The target is a META domain-containing protein from an unclassified Algoriphagus bacterium, and the sequence used here may cover just one of its domains.

Target sequence: MAKNPDPKLRLTNIWKVLKVGNIENPKDYKSGEALAFEFDASAKTYFGNAGCNTIRGAIKENDGERLLLGPGMSTMMACPNMEAENEIKQALEAARSYQIQSNTLSLQDSVGNTLMTFQAID

The site spans several strands, where hydrophobic I14 and F47 lie among charged residues such as E38 and R56, and extends to loops carrying E33, A34, T75 and I121.

The binder is a nanobody, which starts as: QVQLQESGGGLVQPGGSLRLSCAASGSLSKFIYLGWYRQAPGKQRELVAAIAGGDLPDYADSVKGRFTISRDNAKNTVYLQMNSLKPEDTAVYYCTAVSSRGFTRYWGQGTQVTVSS

The two are predicted to dock like this:
Amino acid sequence: MAKNPDPKLRLTNIWKVLKVGNIENPKDYKSGEALAFEFDASAKTYFGNAGCNTIRGAIKENDGERLLLGPGMSTMMACPNMEAENEIKQALEAARSYQIQSNTLSLQDSVGNTLMTFQAID
Amino acid sequence: QVQLQESGGGLVQPGGSLRLSCAASGSLSKFIYLGWYRQAPGKQRELVAAIAGGDLPDYADSVKGRFTISRDNAKNTVYLQMNSLKPEDTAVYYCTAVSSRGFTRYWGQGTQVTVSS
Repeated sequence: MAKNPDPKLRLTNIWKVLKVGNIENPKDYKSGEALAFEFDASAKTYFGNAGCNTIRGAIKENDGERLLLGPGMSTMMACPNMEAENEIKQALEAARSYQIQSNTLSLQDSVGNTLMTFQAID
Repeated sequence: QVQLQESGGGLVQPGGSLRLSCAASGSLSKFIYLGWYRQAPGKQRELVAAIAGGDLPDYADSVKGRFTISRDNAKNTVYLQMNSLKPEDTAVYYCTAVSSRGFTRYWGQGTQVTVSS
């Protein structure tokens, strides 16, 4: 898939969660595999695996730097450890900007603190 | 290397149904993303349906209620059941998967779906 020169379209990709809050390399509770998120700047949607449940929602604002995500709709499973899912939900709700540097996507809050980081697929 | 092979495409009348299959050469349990994309002539490739590591899928708004993605890990096969087909569903449909190993994305060669009007 070719890279798009429009900077707001660089968000369109599949991303592996590297870190959320203090949790590094969070995993799916059932499979033990990494968590994937897809952002689609053209469709203005996001969808991903929060570890226990999947979450989907809208991209309300994206200008290549600013980011506002709509409330996530998630499935309603209960798992023994919900910590990563709760951190992911909080990070998506708090995100106000993003940067993409090389293969790393970082979501930041309103004051510039990093909430969540991802690695792009190769 | 993982190979993905789609099948089940064809010509169908509006309102008809097709079931696409995507056979994987490796175990589906090792993929963190499984999906179907489509590309109509002159248009960009677009997401149709996806499973991101869980069992619950996501769908493009244009296909919700009509299409169902599923997987059978024992057969290493991903399916797309397409009901109530419309002429605007005409496209080449591609299976795609992202492996946890190396975080690598694989694409199938595509299967043509044509809904005649």

Both chains are numbered sequentially, without an antibody numbering scheme. All structures and outcomes here are computed, not measured. Each mutant is made from the working design, the best so far, and compared with it.

Problem: What does I to L at position 51, in the binder's CDR2, do?

Solution: Predicted binding is essentially unchanged, and the edit is not kept. I51 only grazes target F47 and leucine makes no lasting contact, so little seems to be at stake.

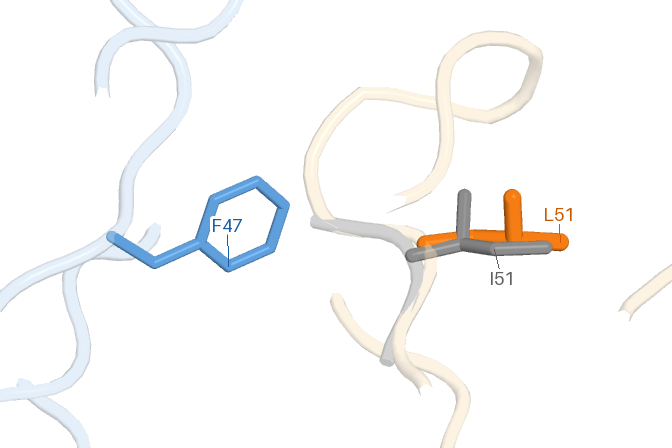
I to L at position 51 near target F47, with the old side chain gray, the new one orange and the target blue. Each close-up shows one of several predicted models, with close polar atoms joined by dashes; the text follows the consensus of the predictions, so the two can differ.

Problem: How does Y to G at position 33, in CDR1, fare?

Solution: It ranks far worse. Y33 rests against target I14 and E38 and hydrogen bonds to the latter. Glycine has no side chain for either job, and the mutant cannot be placed reliably.

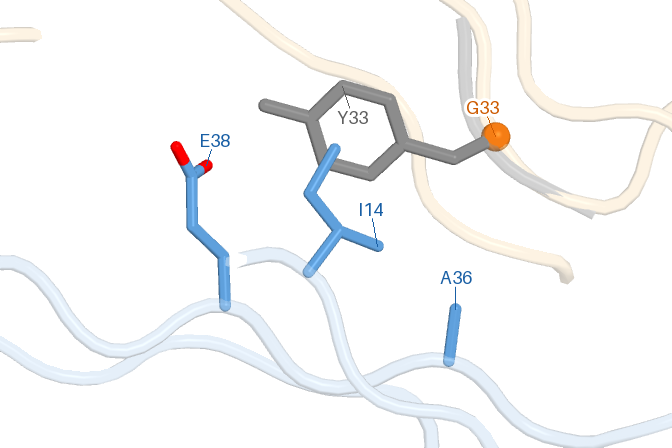
Y to G at position 33, overlaid on the earlier pose, with target I14, A36 and E38.

Problem: What about K to L at position 30 in CDR1, with D to E at position 58 in CDR2?

Solution: The pair is predicted to be tolerated, but brings no gain and is dropped. E58 preserves the packing against target F47 and the salt bridge to target R56. The bridge from K30 to target E33 disappears, suggesting it is dispensable.

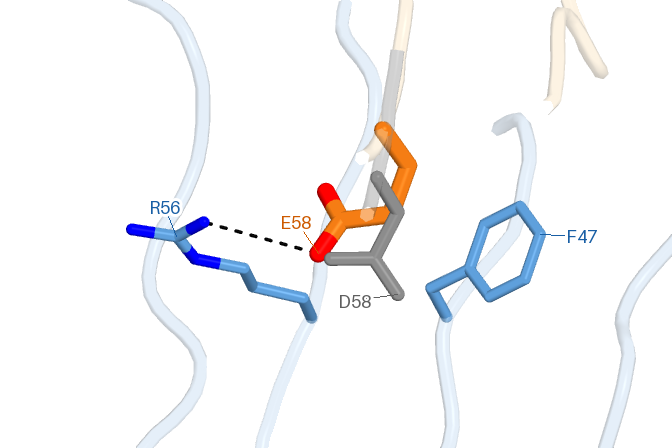
D to E at position 58, with target F47 and R56.

Problem: What follows from I to Y at position 32, in CDR1?

Solution: This is expected to reduce affinity sharply. I32 nestles against target E33, A34 and A36, whereas the mutant has no dependable pose. The larger ring may not fit.

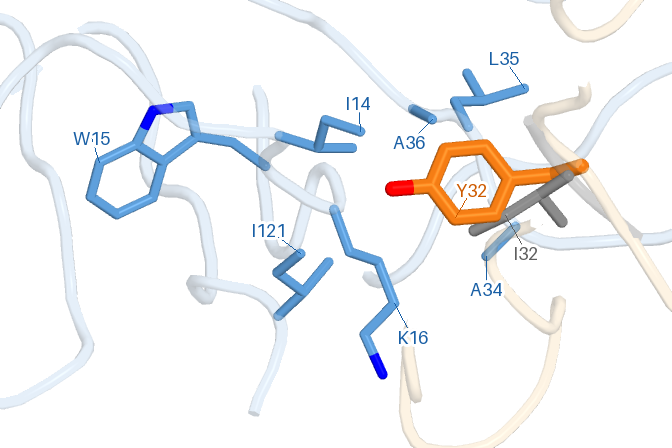
I to Y at position 32, overlaid on the earlier pose, with target I14, A34 and A36.

Problem: How does A to Y at position 52, in CDR2, compare?

Solution: It is a far poorer predicted binder. A52 lies against target F47 and G48, with a backbone hydrogen bond to target N49. A rigid ring may crowd this close approach, though the mutant's placement is uncertain.

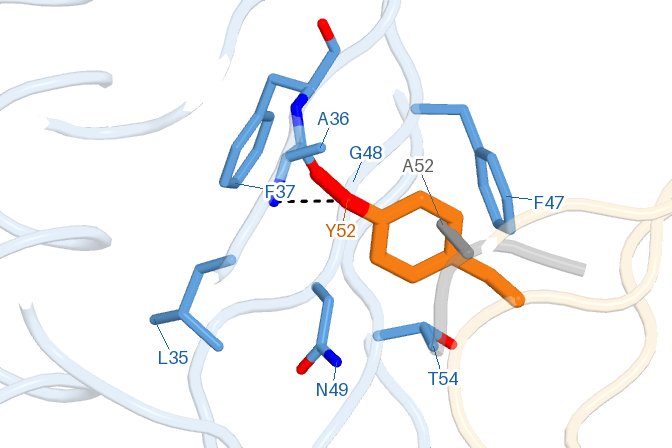
A to Y at position 52, with target F47, G48 and N49.

Problem: What happens with P to I at position 57, in CDR2?

Solution: Predicted binding is greatly reduced, and no convincing pose emerges. P57 only brushes target F47, so contacts do not explain the loss. Proline may help shape the loop.

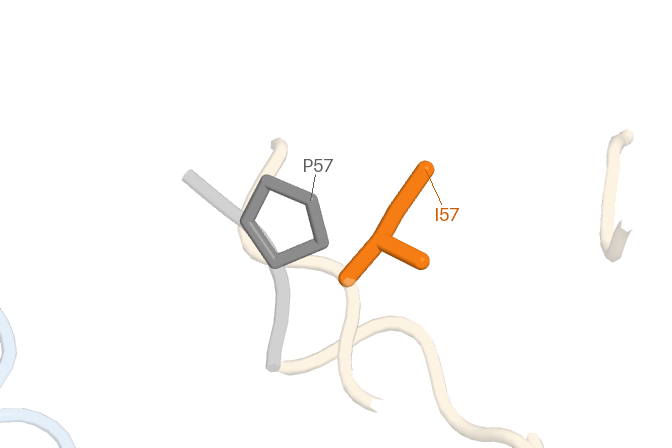
P to I at position 57, with no target residue close enough to draw.

Problem: What about A to F at position 52, plus R to S at position 101 in CDR3?

Solution: The mutant ranks worse and has no clear pose. R101 has no stable target contact to lose, so the ring replacing A52 beside target F47 is the likelier cause, although the edits are not separated.

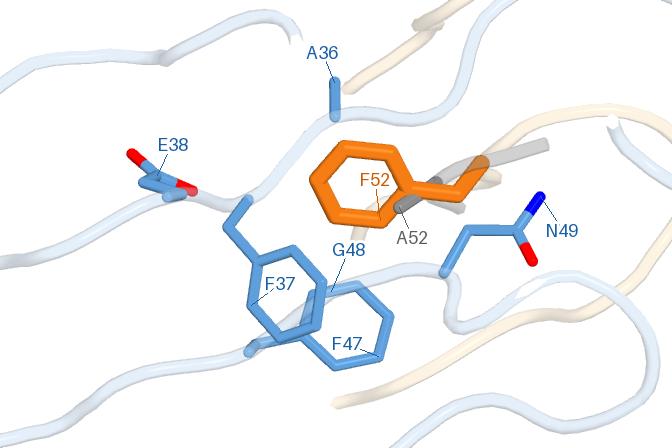
A to F at position 52, with target F47, G48 and N49.

Problem: What comes of G to S at position 53 in CDR2, with S to R at position 100 in CDR3?

Solution: Together they are predicted to be very damaging. G53 skims target D28 and N49, while S100 hydrogen bonds to target E33. Arginine might seem a natural partner for that acid, but the complex becomes uncertain. Either enlargement could cause crowding.

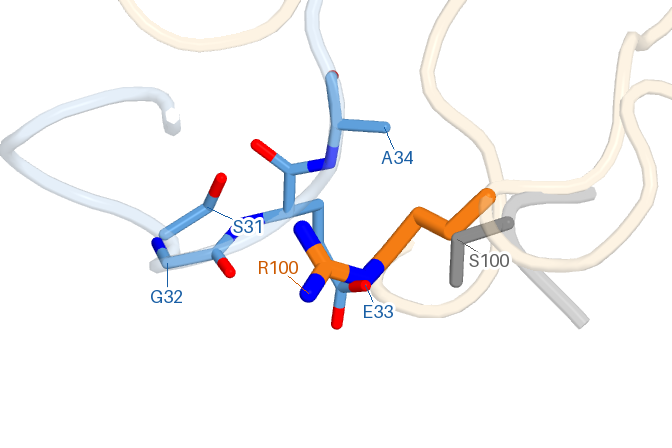
S to R at position 100, overlaid on the earlier pose, with target G32, E33 and A34.

Problem: How do K to R at position 30 and I to V at position 51 fare together?

Solution: They rank about level with the working design, which stays. V51 still grazes target F47. R30 does not keep the salt bridge to target E33, again suggesting that it matters little.

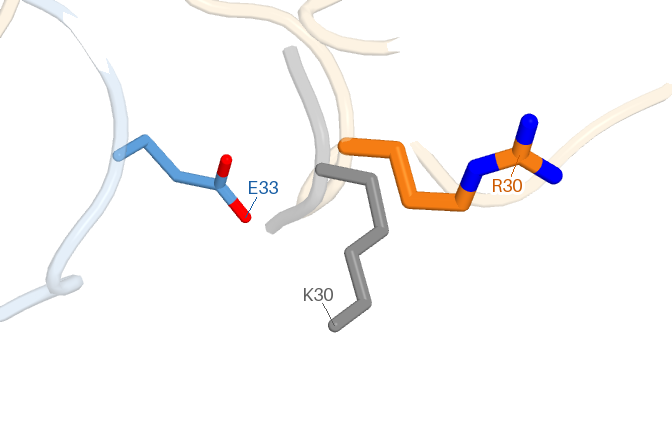
K to R at position 30, with target E33.

Problem: What about Y to K at position 33, with F to S at position 103 in CDR3?

Solution: Predicted binding falls steeply, leaving no trustworthy pose. Two rings go at once: Y33 from target I14 and E38, and F103 from a patch including target I14, K16 and I121. Either loss could be responsible.

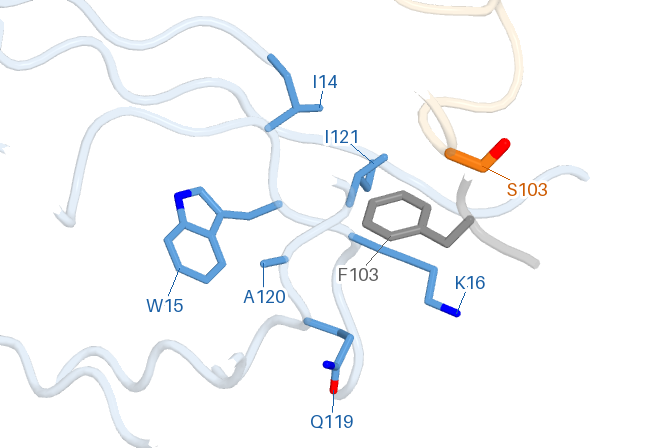
F to S at position 103, with target I14, W15, K16 and I121.

Problem: What does D to F at position 58 do?

Solution: It is expected to enhance affinity, and this mutant becomes the working design. F58 gives up the salt bridge to target R56 and lies against target T45 and F47. Binder Y33 and L47 also gain contact with target F47. Covering that hydrophobic ring appears to be worth more than the charge pair.

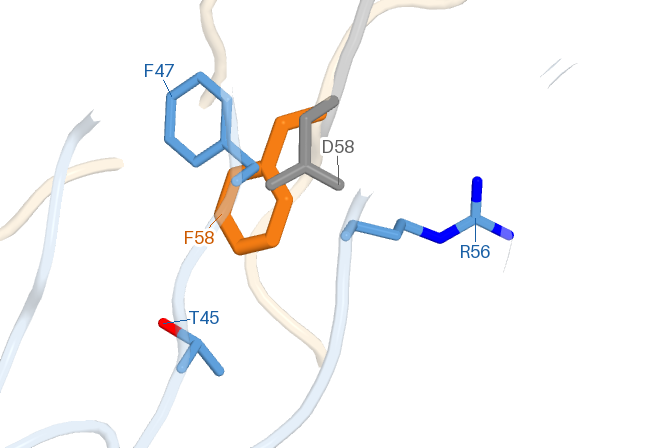
D to F at position 58, with target T45, F47 and R56.

Problem: With F58 in place, how does Y to F at position 33 fare?

Solution: It ranks far worse. The ring still meets target I14 and F47, but loses its packing and hydrogen bond with target E38, and binder F58 slips off target T45. Only a hydroxyl is removed, which points to that hydrogen bond as an anchor.

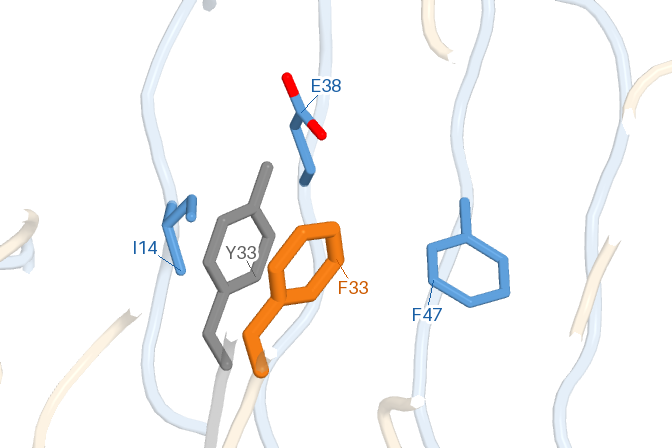
Y to F at position 33, with target I14, E38 and F47.

Problem: And Y to L at position 33?

Solution: Predicted binding is much reduced, with no settled pose. Leucine is hydrophobic, but offers neither a ring for target I14 and F47 nor a hydroxyl for target E38.

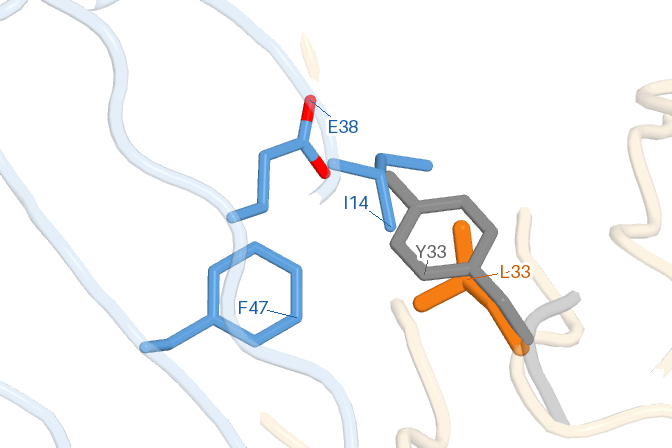
Y to L at position 33, with target I14, E38 and F47.

Problem: What happens with L to R at position 56, in CDR2?

Solution: The result is a much poorer predicted binder. Leucine's packing against target T75 gives way to contact with target T54 and a hydrogen bond to the backbone of target C52. Binder F58 also loses target T45. The new bond apparently cannot repay the lost packing.

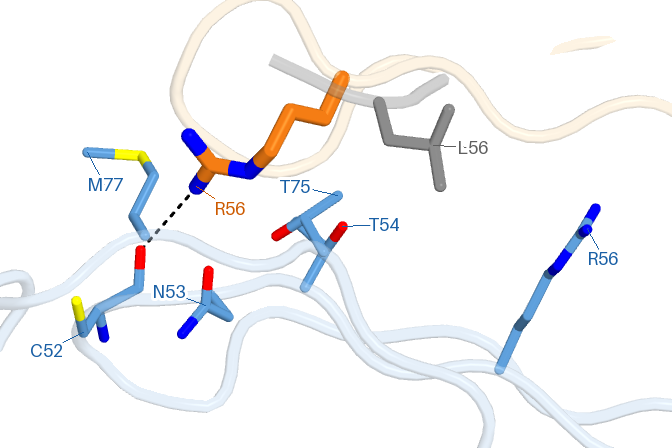
L to R at position 56, with target C52, T54, R56 and T75.

Problem: What about Y to H at position 33, with G to N at position 54 in CDR2?

Solution: The pair ranks far worse and cannot be positioned with confidence. Histidine may be too short to reach target E38 as tyrosine does. Replacing G54, which just brushes target T54, could also strain the loop.

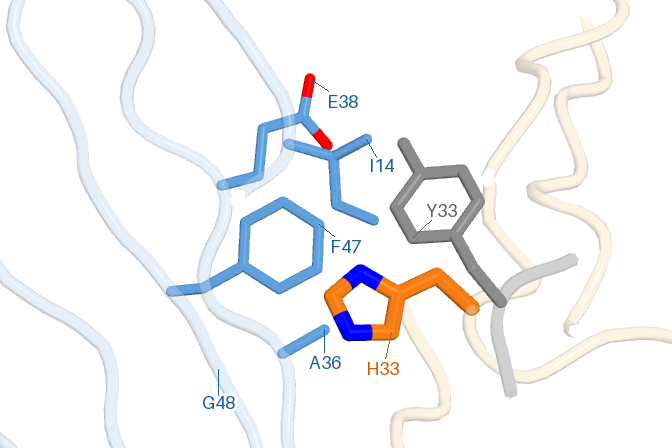
Y to H at position 33, with target I14, E38 and F47.

Problem: What comes of A to M at position 52, with F to Y at position 103?

Solution: Predicted binding is greatly improved, and both edits enter the working design. Where A52 touches target F47, M52 also reaches target A36, F37, G48 and N49. Its flexible chain may fit where rigid rings do not. Y103 keeps target K16 and A34, loses target I121, and adds a hydrogen bond to the backbone of A34. Binder P57 gains a backbone hydrogen bond to target R56, and binder K64 no longer sits near that like charge. Neither edit is tested alone, so the credit cannot be divided.

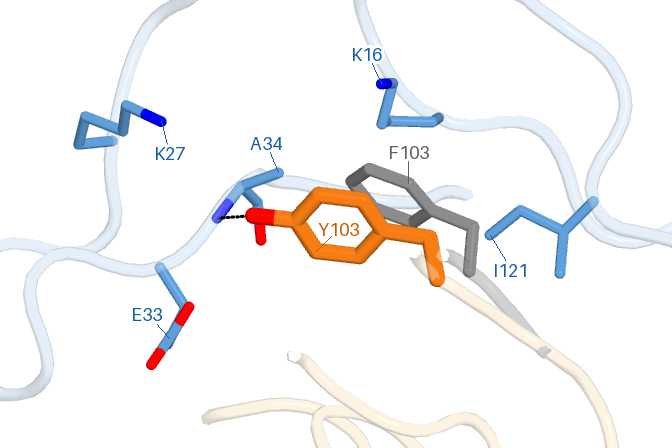
F to Y at position 103, with target K16, A34 and I121.

Problem: How does V to L at position 98, in CDR3, compare?

Solution: It is predicted to be highly damaging. V98 sits against target I121, and the mutant has no reliable pose. There may be no room for a longer, differently branched side chain.

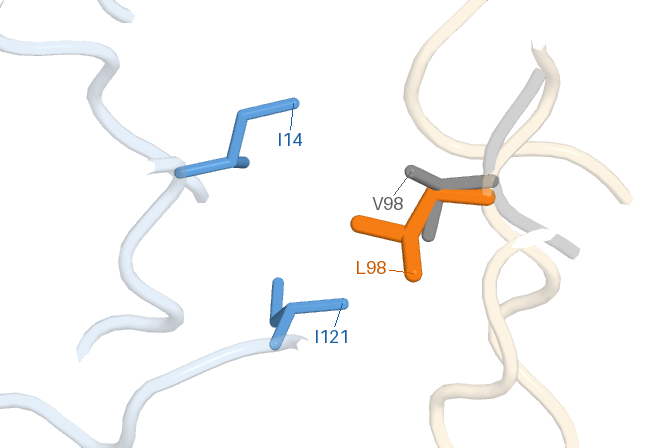
V to L at position 98, with target I14 and I121.

Problem: What does I to W at position 32 do?

Solution: It is expected to reduce affinity severely. I32 rests against target E33, while the mutant's placement is unresolved. As with tyrosine here, bulk is the likely obstacle.

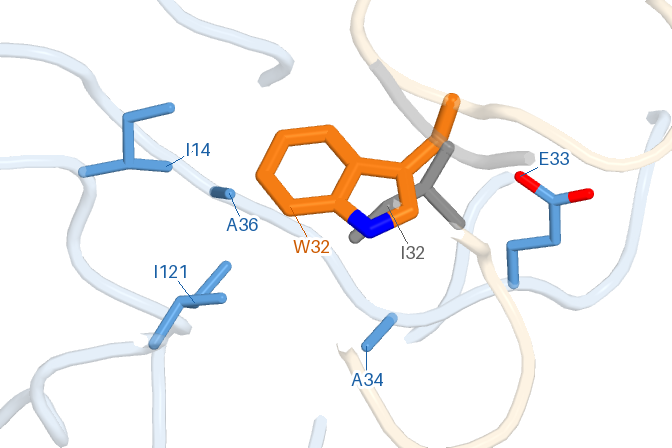
I to W at position 32, with target E33, A34 and A36.

The best design overall carries A to M at position 52, D to F at position 58 and F to Y at position 103. It ranks far better than the start and has a confidently predicted interface.

Final sequence: QVQLQESGGGLVQPGGSLRLSCAASGSLSKFIYLGWYRQAPGKQRELVAAIMGGDLPFYADSVKGRFTISRDNAKNTVYLQMNSLKPEDTAVYYCTAVSSRGYTRYWGQGTQVTVSS

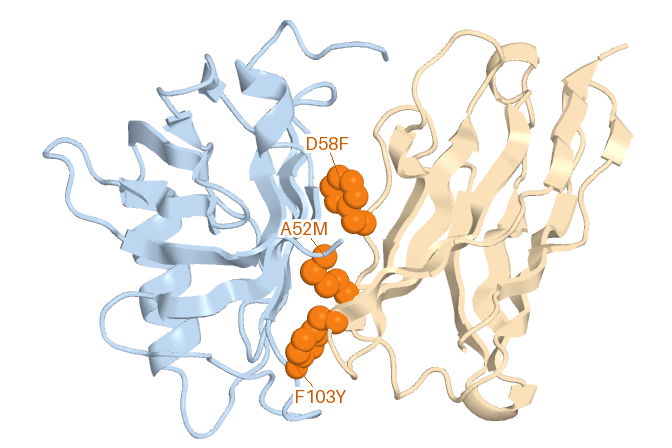
The final complex, with the target pale blue, the binder pale orange and the changed side chains as orange spheres.

The predictions favor a binder that covers the hydrophobic surface around target F47 and I14 while supplying well-placed hydrogen bonds. On the binder, that means tyrosine at position 33, joining framework Y37 in bonding to target E38, and phenylalanine rather than an acid at 58. They also favor the combination of flexible methionine at 52 and tyrosine at 103, which bonds to the target backbone.

Binder positions 30 and 51 accept the substitutions tried. Elsewhere, the predictions favor keeping I32, L56, P57 and V98 and, less certainly, small residues at 53 and 100. They argue against aromatic rings at 32 or 52, arginine at 56, and giving up the hydroxyl of Y33.